The target is a DUF6924 domain-containing protein from Tessaracoccus aquimaris, or possibly one domain of it. The binder is an 89-residue minibinder.

Target sequence: MSEDIPLPEISSEIPPFIRTWFDDDQAWQSLLRDLAHQHLDQDFDTEYVTIIDDPAYQGMSAGDIIAKALAEAPETGLRWDYCLIADQRAMSAAEFPVLAAPVDAHRHSFRVFARDVAEVVLPIGVGATGWEQYANLDENGVMIPLNRQPPTEL

Starting binder sequence: SSEFLREFKEEFKELAENPSAFDKPKKRFKELSEEELREILASDEDFEELADLFREAARKYVGNFPISMFFILALRYLLKEKEKFLASQ

Predicted structure:
């Protein structure tokens, strides 16, 4: 009763990255470019999300997507506990603020610029951070990255 | 565990305590032979010890890119290789 869906300690699955707005392919390709070659060490495999680029998702909300995933989940449960959604807002704003949506409705959602997605997904995936560490948001609800926050002045 | 494994673990334990240079440890890690990698993967206890070392280092440096990201990406690689190793048993 303490948690609805626990975060996995280590998962062999990576989170889904779901396109829900299909009216602007140029924006989508630019978003993918920002998502791909971030500040990662190119000497390692850097594929860290599962891209879902299927028009059947056009216009679906986070709630719609999560309800669909729970309904289709195997008896062992869903293998991921959050998803990333590239919706109209993400593709219409500078730097492509993608929605990070937790399956657990008691946890906050937040936006993250496409260039910063790896800084959320990779640490969570190995248990180096928890969801609560991504609560420092700007006035638009976009995550301020942990390693890019301004130093605290005394 | 073997002398290789002990020295390998100690090398990265020292890096995690004093991360003054990452180029040499990255190269050492990438140059693992198939035999050396097999030694890392063969013992669940040794593998888990190494994985925990990397995870703890990633947590310690979680605001200091690129230090934390090296340990995160290296751990992710090792976990994928361990999965392949177990599937091939």
């Amino acid at each position: 009763m303490s948690e609805d869906i626990p975060l996995p300690e280590i998962s062999s699955e990576i989170p889904p990255f779901i396109r829900t707005w299909f009216d602007d392919d140029q924006a989508w390709q630019s978003l993918l470019r920002d998502l791909a070659h971030q500040h990662l060490d190119q000497d390692f495999d850097t594929e860290y999300v599962t891209i879902i680029d299927d028009p059947a998702y056009q216009g679906m909300s986070a709630g719609d997507i999560i309800a669909k995933a729970l309904a289709e989940a195997p008896e062992t449960g869903l293998r991921w506990d959050y998803c990333l959604i590239a919706d109209q807002r993400a593709m219409s704003a500078a730097e492509f603020p993608v929605l990070a949506a937790p399956v657990d409705a008691h946890r906050h959602s937040f936006r993250v610029f496409a260039r910063d997605v790896a800084e959320v997904v990779l640490p969570i995936g190995v248990g180096a951070t928890g969801w609560e560490q991504y609560a420092n948001l700007d006035e638009n609800g976009v995550m301020i990255p942990l390693n890019r926050q301004p130093p605290t002045e005394l | 565990s073997s002398e290789f494994l002990r020295e390998f673990k100690e090398e990265f334990k020292e890096l995690a305590e004093n991360p003054s240079a990452f180029d040499k440890p990255k190269k050492r890690f990438k140059e693992l032979s198939e035999e050396e990698l097999r030694e890392i993967l063969a013992s669940d206890e040794d593998f888990e010890e190494l994985a925990d070392l990397f995870r703890e280092a990633a947590r310690k440096y979680v605001g200091n890119f690129p230090i934390s990201m090296f340990f995160i990406l290296a751990l992710r690689y090792l976990l994928k290789e361990k999965e392949k190793f177990l599937a091939s048993q």

The target's site combines a helical stretch bearing Glu119, Leu122, Pro123 and Val126 with several loops. These include an acidic segment around Leu40 and Phe44, the Gly127–Ala128 pair, and regions near Glu13 and Leu146. All structures and binding outcomes here are computed predictions, not measurements. Each variant is made from, and compared with, the current lead, initially the starting binder.

With A74L, predicted affinity falls. Leu74, in the binder's fifth helix, touches target Phe44 as alanine did, but the binder settles differently. Its Leu73 loses target Asp41 and Leu122, and its Arg55 loses a hydrogen bond to the target's Val126 backbone, suggesting too little room for leucine.

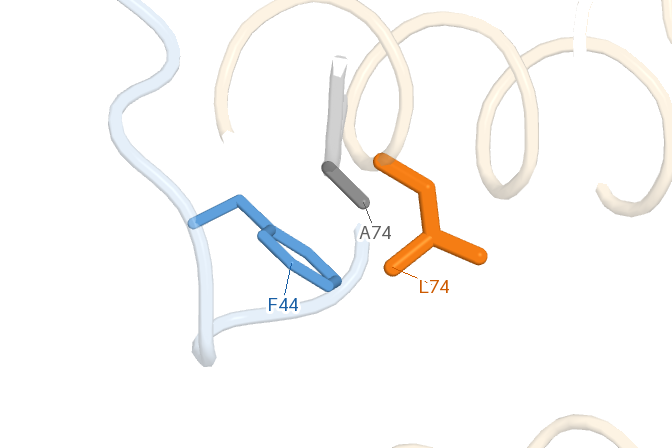
A74L beside target Phe44, with the old side chain gray, the new one orange and target residues blue. Each close-up shows one of several predicted models, with close polar atoms joined by dashes; the text follows the consensus of the predictions, so the two can differ.

I72M+L79I is predicted to diminish binding sharply. In the same helix, Met72 retains contact with target Leu122, Pro123 and Val126, and Ile79 with target Ile10. These preserved contacts do not explain the drop, and neither edit can be singled out.

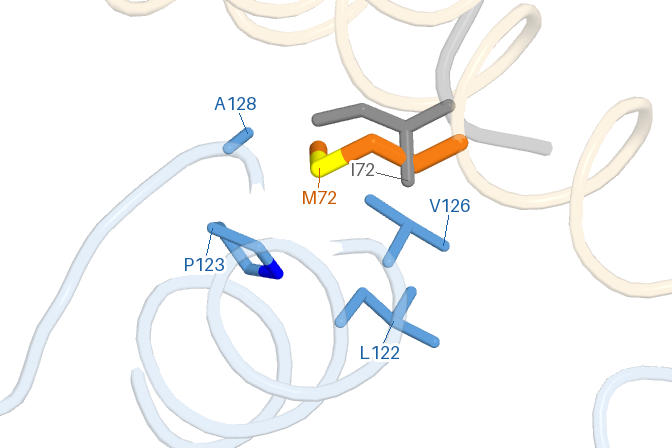
I72M with target Leu122, Pro123, Val126 and Ala128.

R59Q+G63R ranks higher and becomes the current lead. Gln59, in the binder's fourth helix, keeps arginine's hydrogen bond to the target's Gly127 backbone and its contact with Ala128. In the following binder loop, Gly63 only grazed target Asn147, whereas Arg63 reaches the backbone of target Leu146 with a hydrogen bond. That bond may help, although this variant cannot separate the edits.

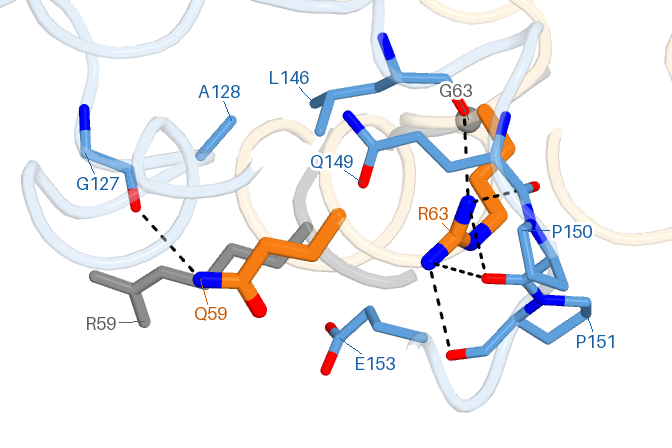
R59Q+G63R near target Gly127, Ala128, Leu146 and Gln149.

Predicted affinity is lower for A58L. Leucine in the fourth helix rests against target Ala128, which alanine only brushed, but binder Arg55 loses its hydrogen bond to the target's Val126 backbone and its contact with Gly127. The added bulk may displace this polar neighbor.

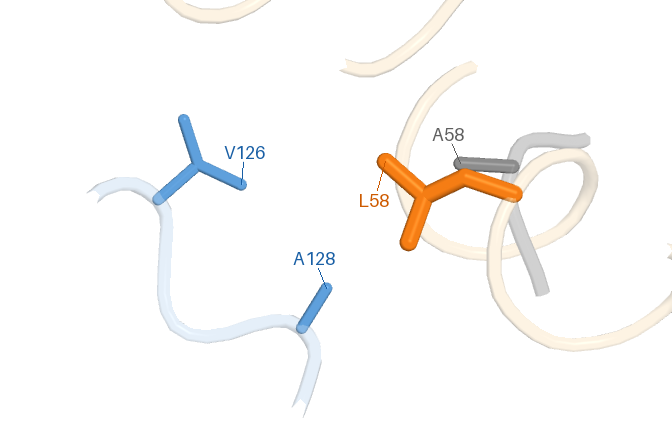
A58L with target Val126 and Ala128.

L75K reduces predicted binding. Lysine still lies against target Val126, but a charged, flexible side chain is probably a poorer partner than leucine for that nonpolar surface. Binder Arg55 again loses its hold on target Val126 and Gly127.

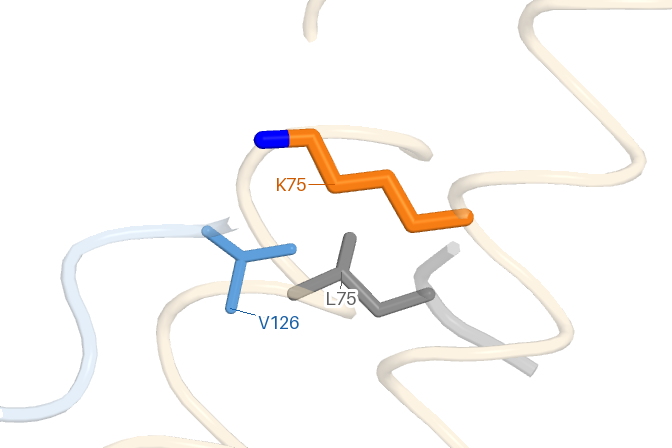
L75K beside target Val126.

The reversion Q59R leaves predicted binding essentially unchanged, and the current lead keeps Gln59. Both side chains donate a hydrogen bond to the target's Gly127 backbone and touch Ala128, so charge appears unnecessary here. This points to G63R as the source of the earlier gain.

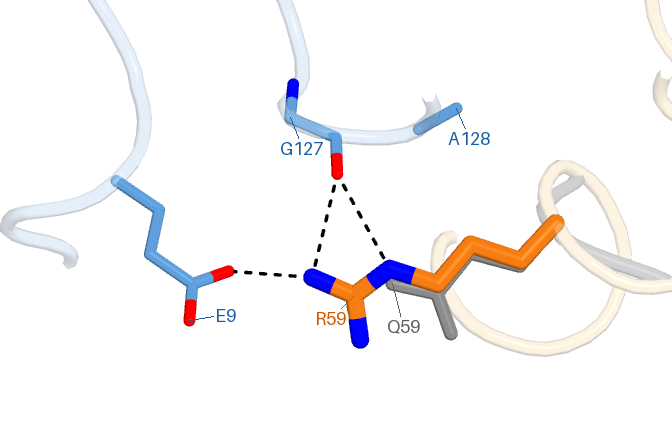
Q59R with target Glu9, Gly127 and Ala128, the old binder superimposed on the new pose.

With E83R, predicted affinity rises, and the edit is carried forward. Glu83, far along the fifth helix, had no consistent partner on the target, while Arg83 forms a salt bridge with target Glu13. Reversing the charge plausibly turns an unfavorable approach to an acidic loop into an attraction.

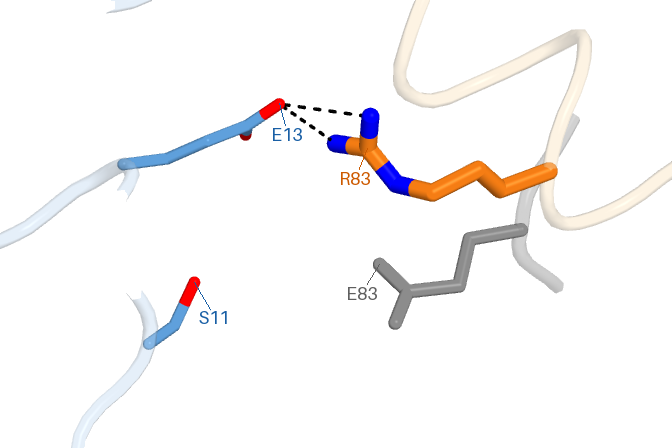
E83R near target Ser11 and Glu13.

R76L ranks far lower. Arg76, in the middle of that helix, hydrogen-bonds to the backbone of target Asp45 and Glu47 while lying against Leu122 and Val126. Leucine retains only Val126, and the binder repositions, with its Met69 leaving target Leu40. Arginine seems to tie the acidic loop to the hydrophobic helix, which leucine cannot do without a hydrogen-bonding side chain.

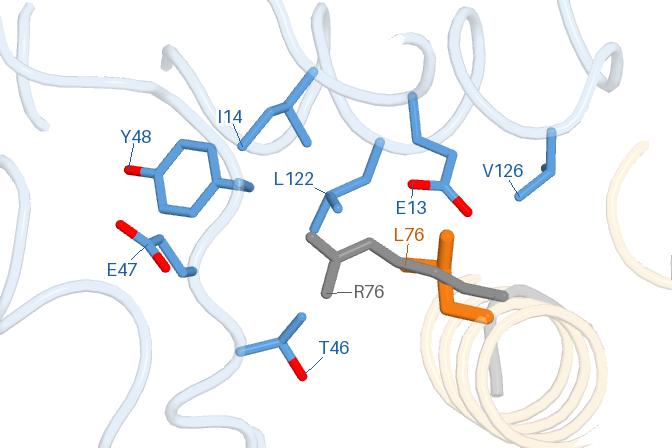
R76L with target Glu47, Leu122, Val126 and nearby residues.

For I72V, predicted affinity is about the same, and Ile72 stays. The shorter valine keeps target Leu122 and Pro123 but no longer reaches Val126. That contact appears dispensable, perhaps because other binder residues also cover Val126.

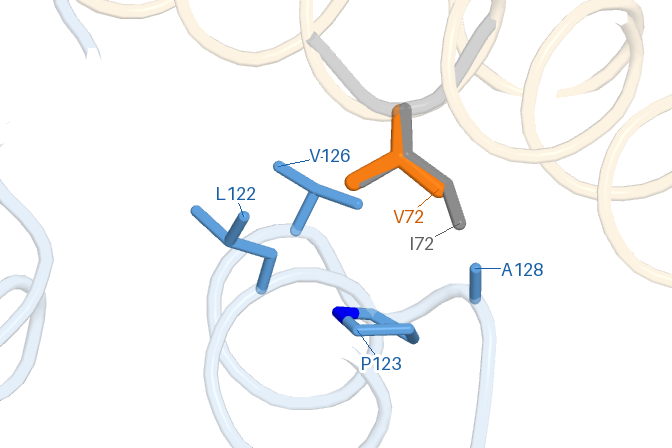
I72V with target Leu122, Pro123, Val126 and Ala128.

F29Y is predicted to diminish binding. In the binder's second helix, phenylalanine's contact with target Phe44 gives way to a tyrosine hydrogen bond with target Gln42. Binder Lys26 and Lys30 also lose their salt bridges to target Asp41 and Asp43, respectively. The new bond seems poor compensation for the aromatic packing and charge pairing.

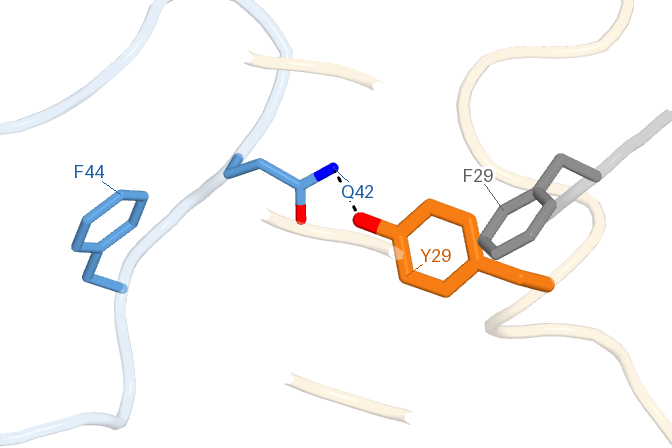
F29Y with target Gln42 and Phe44.

Predicted binding is improved by F65R, which joins the current lead. At the start of the fifth helix, Phe65 lay against target His37 and Glu119. Arg65 keeps the Glu119 contact, adds a salt bridge to it, and hydrogen-bonds to both the backbone and side chain of target Gln38. This polar, acidic patch appears better matched by a cationic hydrogen-bond donor than by an aromatic ring.

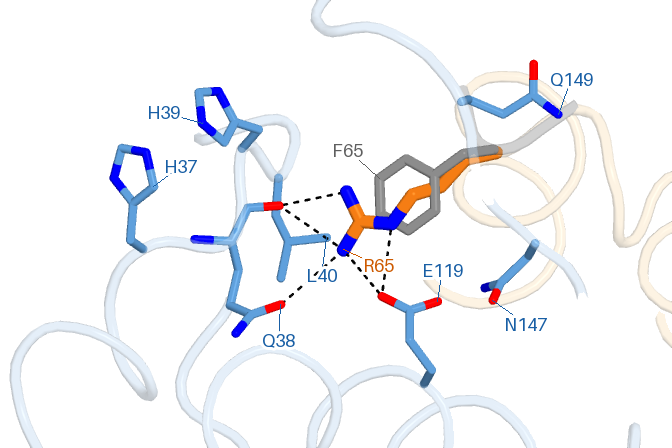
F65R with target His37, Gln38, Glu119 and nearby residues.

Predicted affinity falls steeply with R65P+A74L. Pro65 gives up arginine's bonds to target Gln38 and Glu119 and touches Asn147 instead. Leu74 still meets target Phe44, but binder Phe70 no longer does. A74L was already unfavorable alone, and losing the polar network probably adds to the cost.

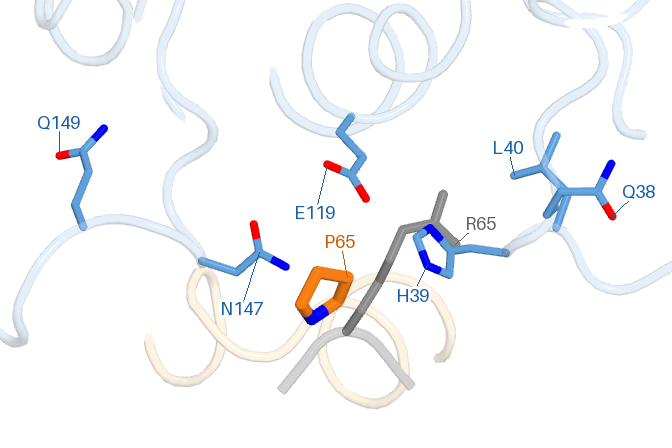
R65P with target Gln38, Glu119, Asn147 and nearby residues.

R63P+L73I also ranks much lower. Arg63 makes only glancing contact with target Leu146, Asn147 and Gln149 in the current lead, and proline merely skims Asn147. Ile73 keeps target Leu40 and Phe44 but exchanges Leu122 for Gln42, while binder Ala74 loses Phe44. A stiffer loop, poorer packing by the β-branched isoleucine, or both could be responsible.

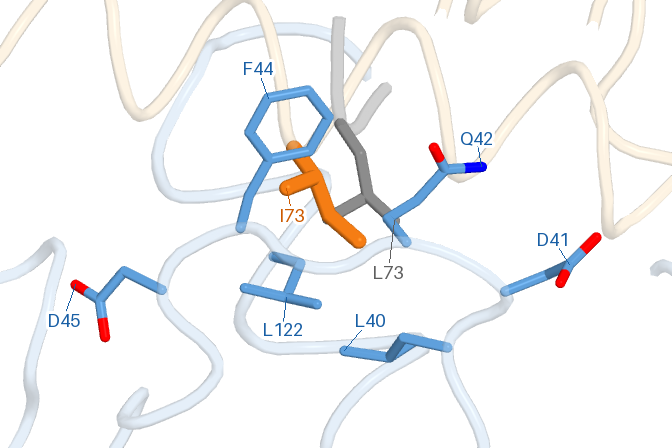
L73I with target Leu40, Gln42, Phe44, Leu122 and nearby residues.

V62H+N64L reduces predicted binding. Val62, in the binder loop, only just reached target Asn147, and histidine rests against Leu146 instead. Position 64 has no persistent target contact with either side chain. The contacts leave the decline unexplained, though either edit might disturb the loop's shape.

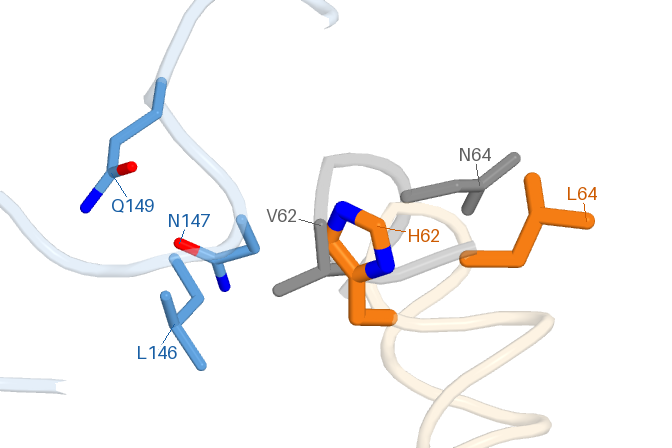
V62H+N64L near target Leu146, Asn147 and Gln149.

With L79V, predicted affinity is lower. Leu79 touches target Val126 in the current lead, whereas valine has no stable partner, and neighboring binder Lys80 loses contact with target Glu13. Leucine's reach probably matters here, and valine is also less favorable in a helix.

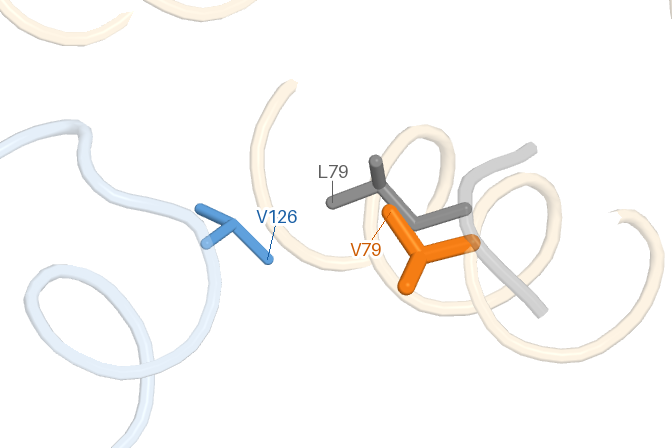
L79V near target Val126.

V62P ranks lower than the current lead. Proline, like valine, makes only marginal contact with target Asn147, so the contacts offer no clear cause. Its constrained backbone may suit the binder loop poorly.

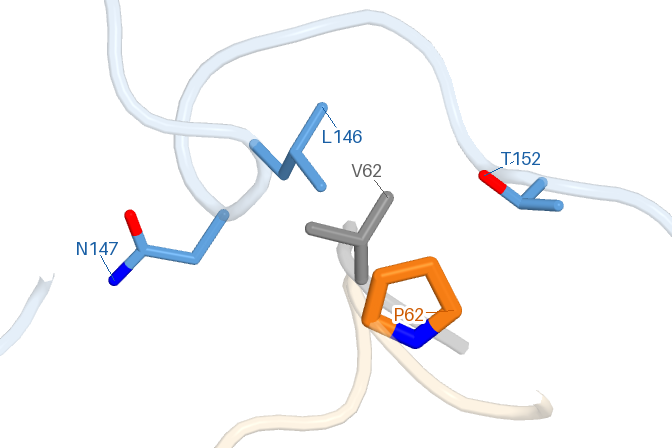
V62P near target Leu146, Asn147 and Thr152.

Predicted affinity falls with L73Y. Tyrosine meets target Leu40, Phe44 and Leu122 just as leucine did, but binder Met69, a helical turn away, loses Leu40. The larger ring may crowd this hydrophobic cluster.

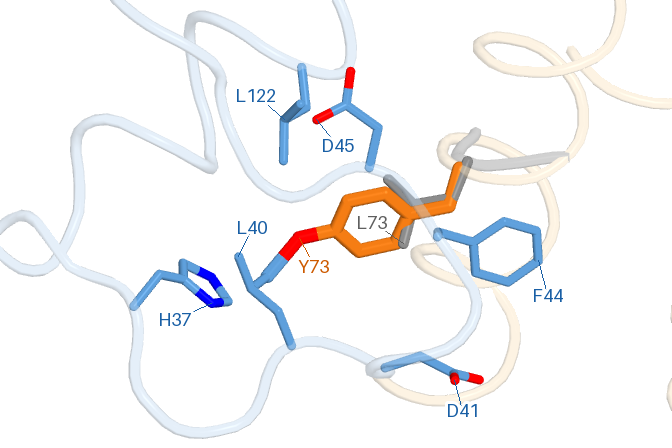
L73Y with target Leu40, Phe44, Leu122 and nearby residues.

The best design overall carries R59Q+G63R+F65R+E83R. It ranks far higher than the starting binder, and its interface is predicted with confidence.

Final binder sequence: SSEFLREFKEEFKELAENPSAFDKPKKRFKELSEEELREILASDEDFEELADLFREAAQKYVRNRPISMFFILALRYLLKEKRKFLASQ

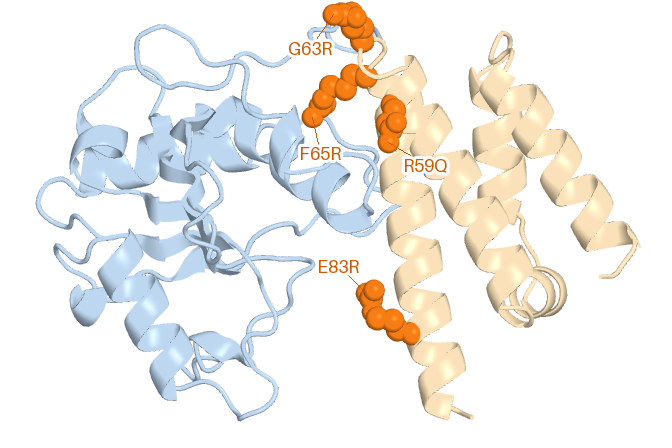
The final complex, with the target pale blue, the binder pale orange and side chains that differ from the start as orange spheres.

The predictions favor a closely fitted hydrophobic center, supplied mostly by the binder's fifth helix. Binder Met69, Leu73 and either isoleucine or valine at 72 cover the surface formed by target Leu40, Leu122 and Pro123. Binder Leu75 and Leu79 meet target Val126, while binder Phe29, Phe70 and the small Ala74 surround target Phe44.

Around this center, the predictions favor positive charge and hydrogen-bond donors. Binder Arg76 engages the target's Asp45 and Glu47 backbone, Arg65 engages target Gln38 and Glu119, and Arg83 pairs with target Glu13. Binder Lys30 and Lys80 face target aspartates, and binder Arg55 bonds to the target's Val126 backbone. Binder position 59 accepts glutamine or arginine, and arginine appears preferable to glycine at 63, although its hydrogen bond does not persist.

The predictions disfavor leucine's bulk at binder positions 58 and 74, tyrosine at 29 or 73, lysine at 75, valine at 79 and, especially, leucine in place of Arg76. Every variant that introduces proline at 62, 63 or 65 also ranks lower, though only V62P tests it alone.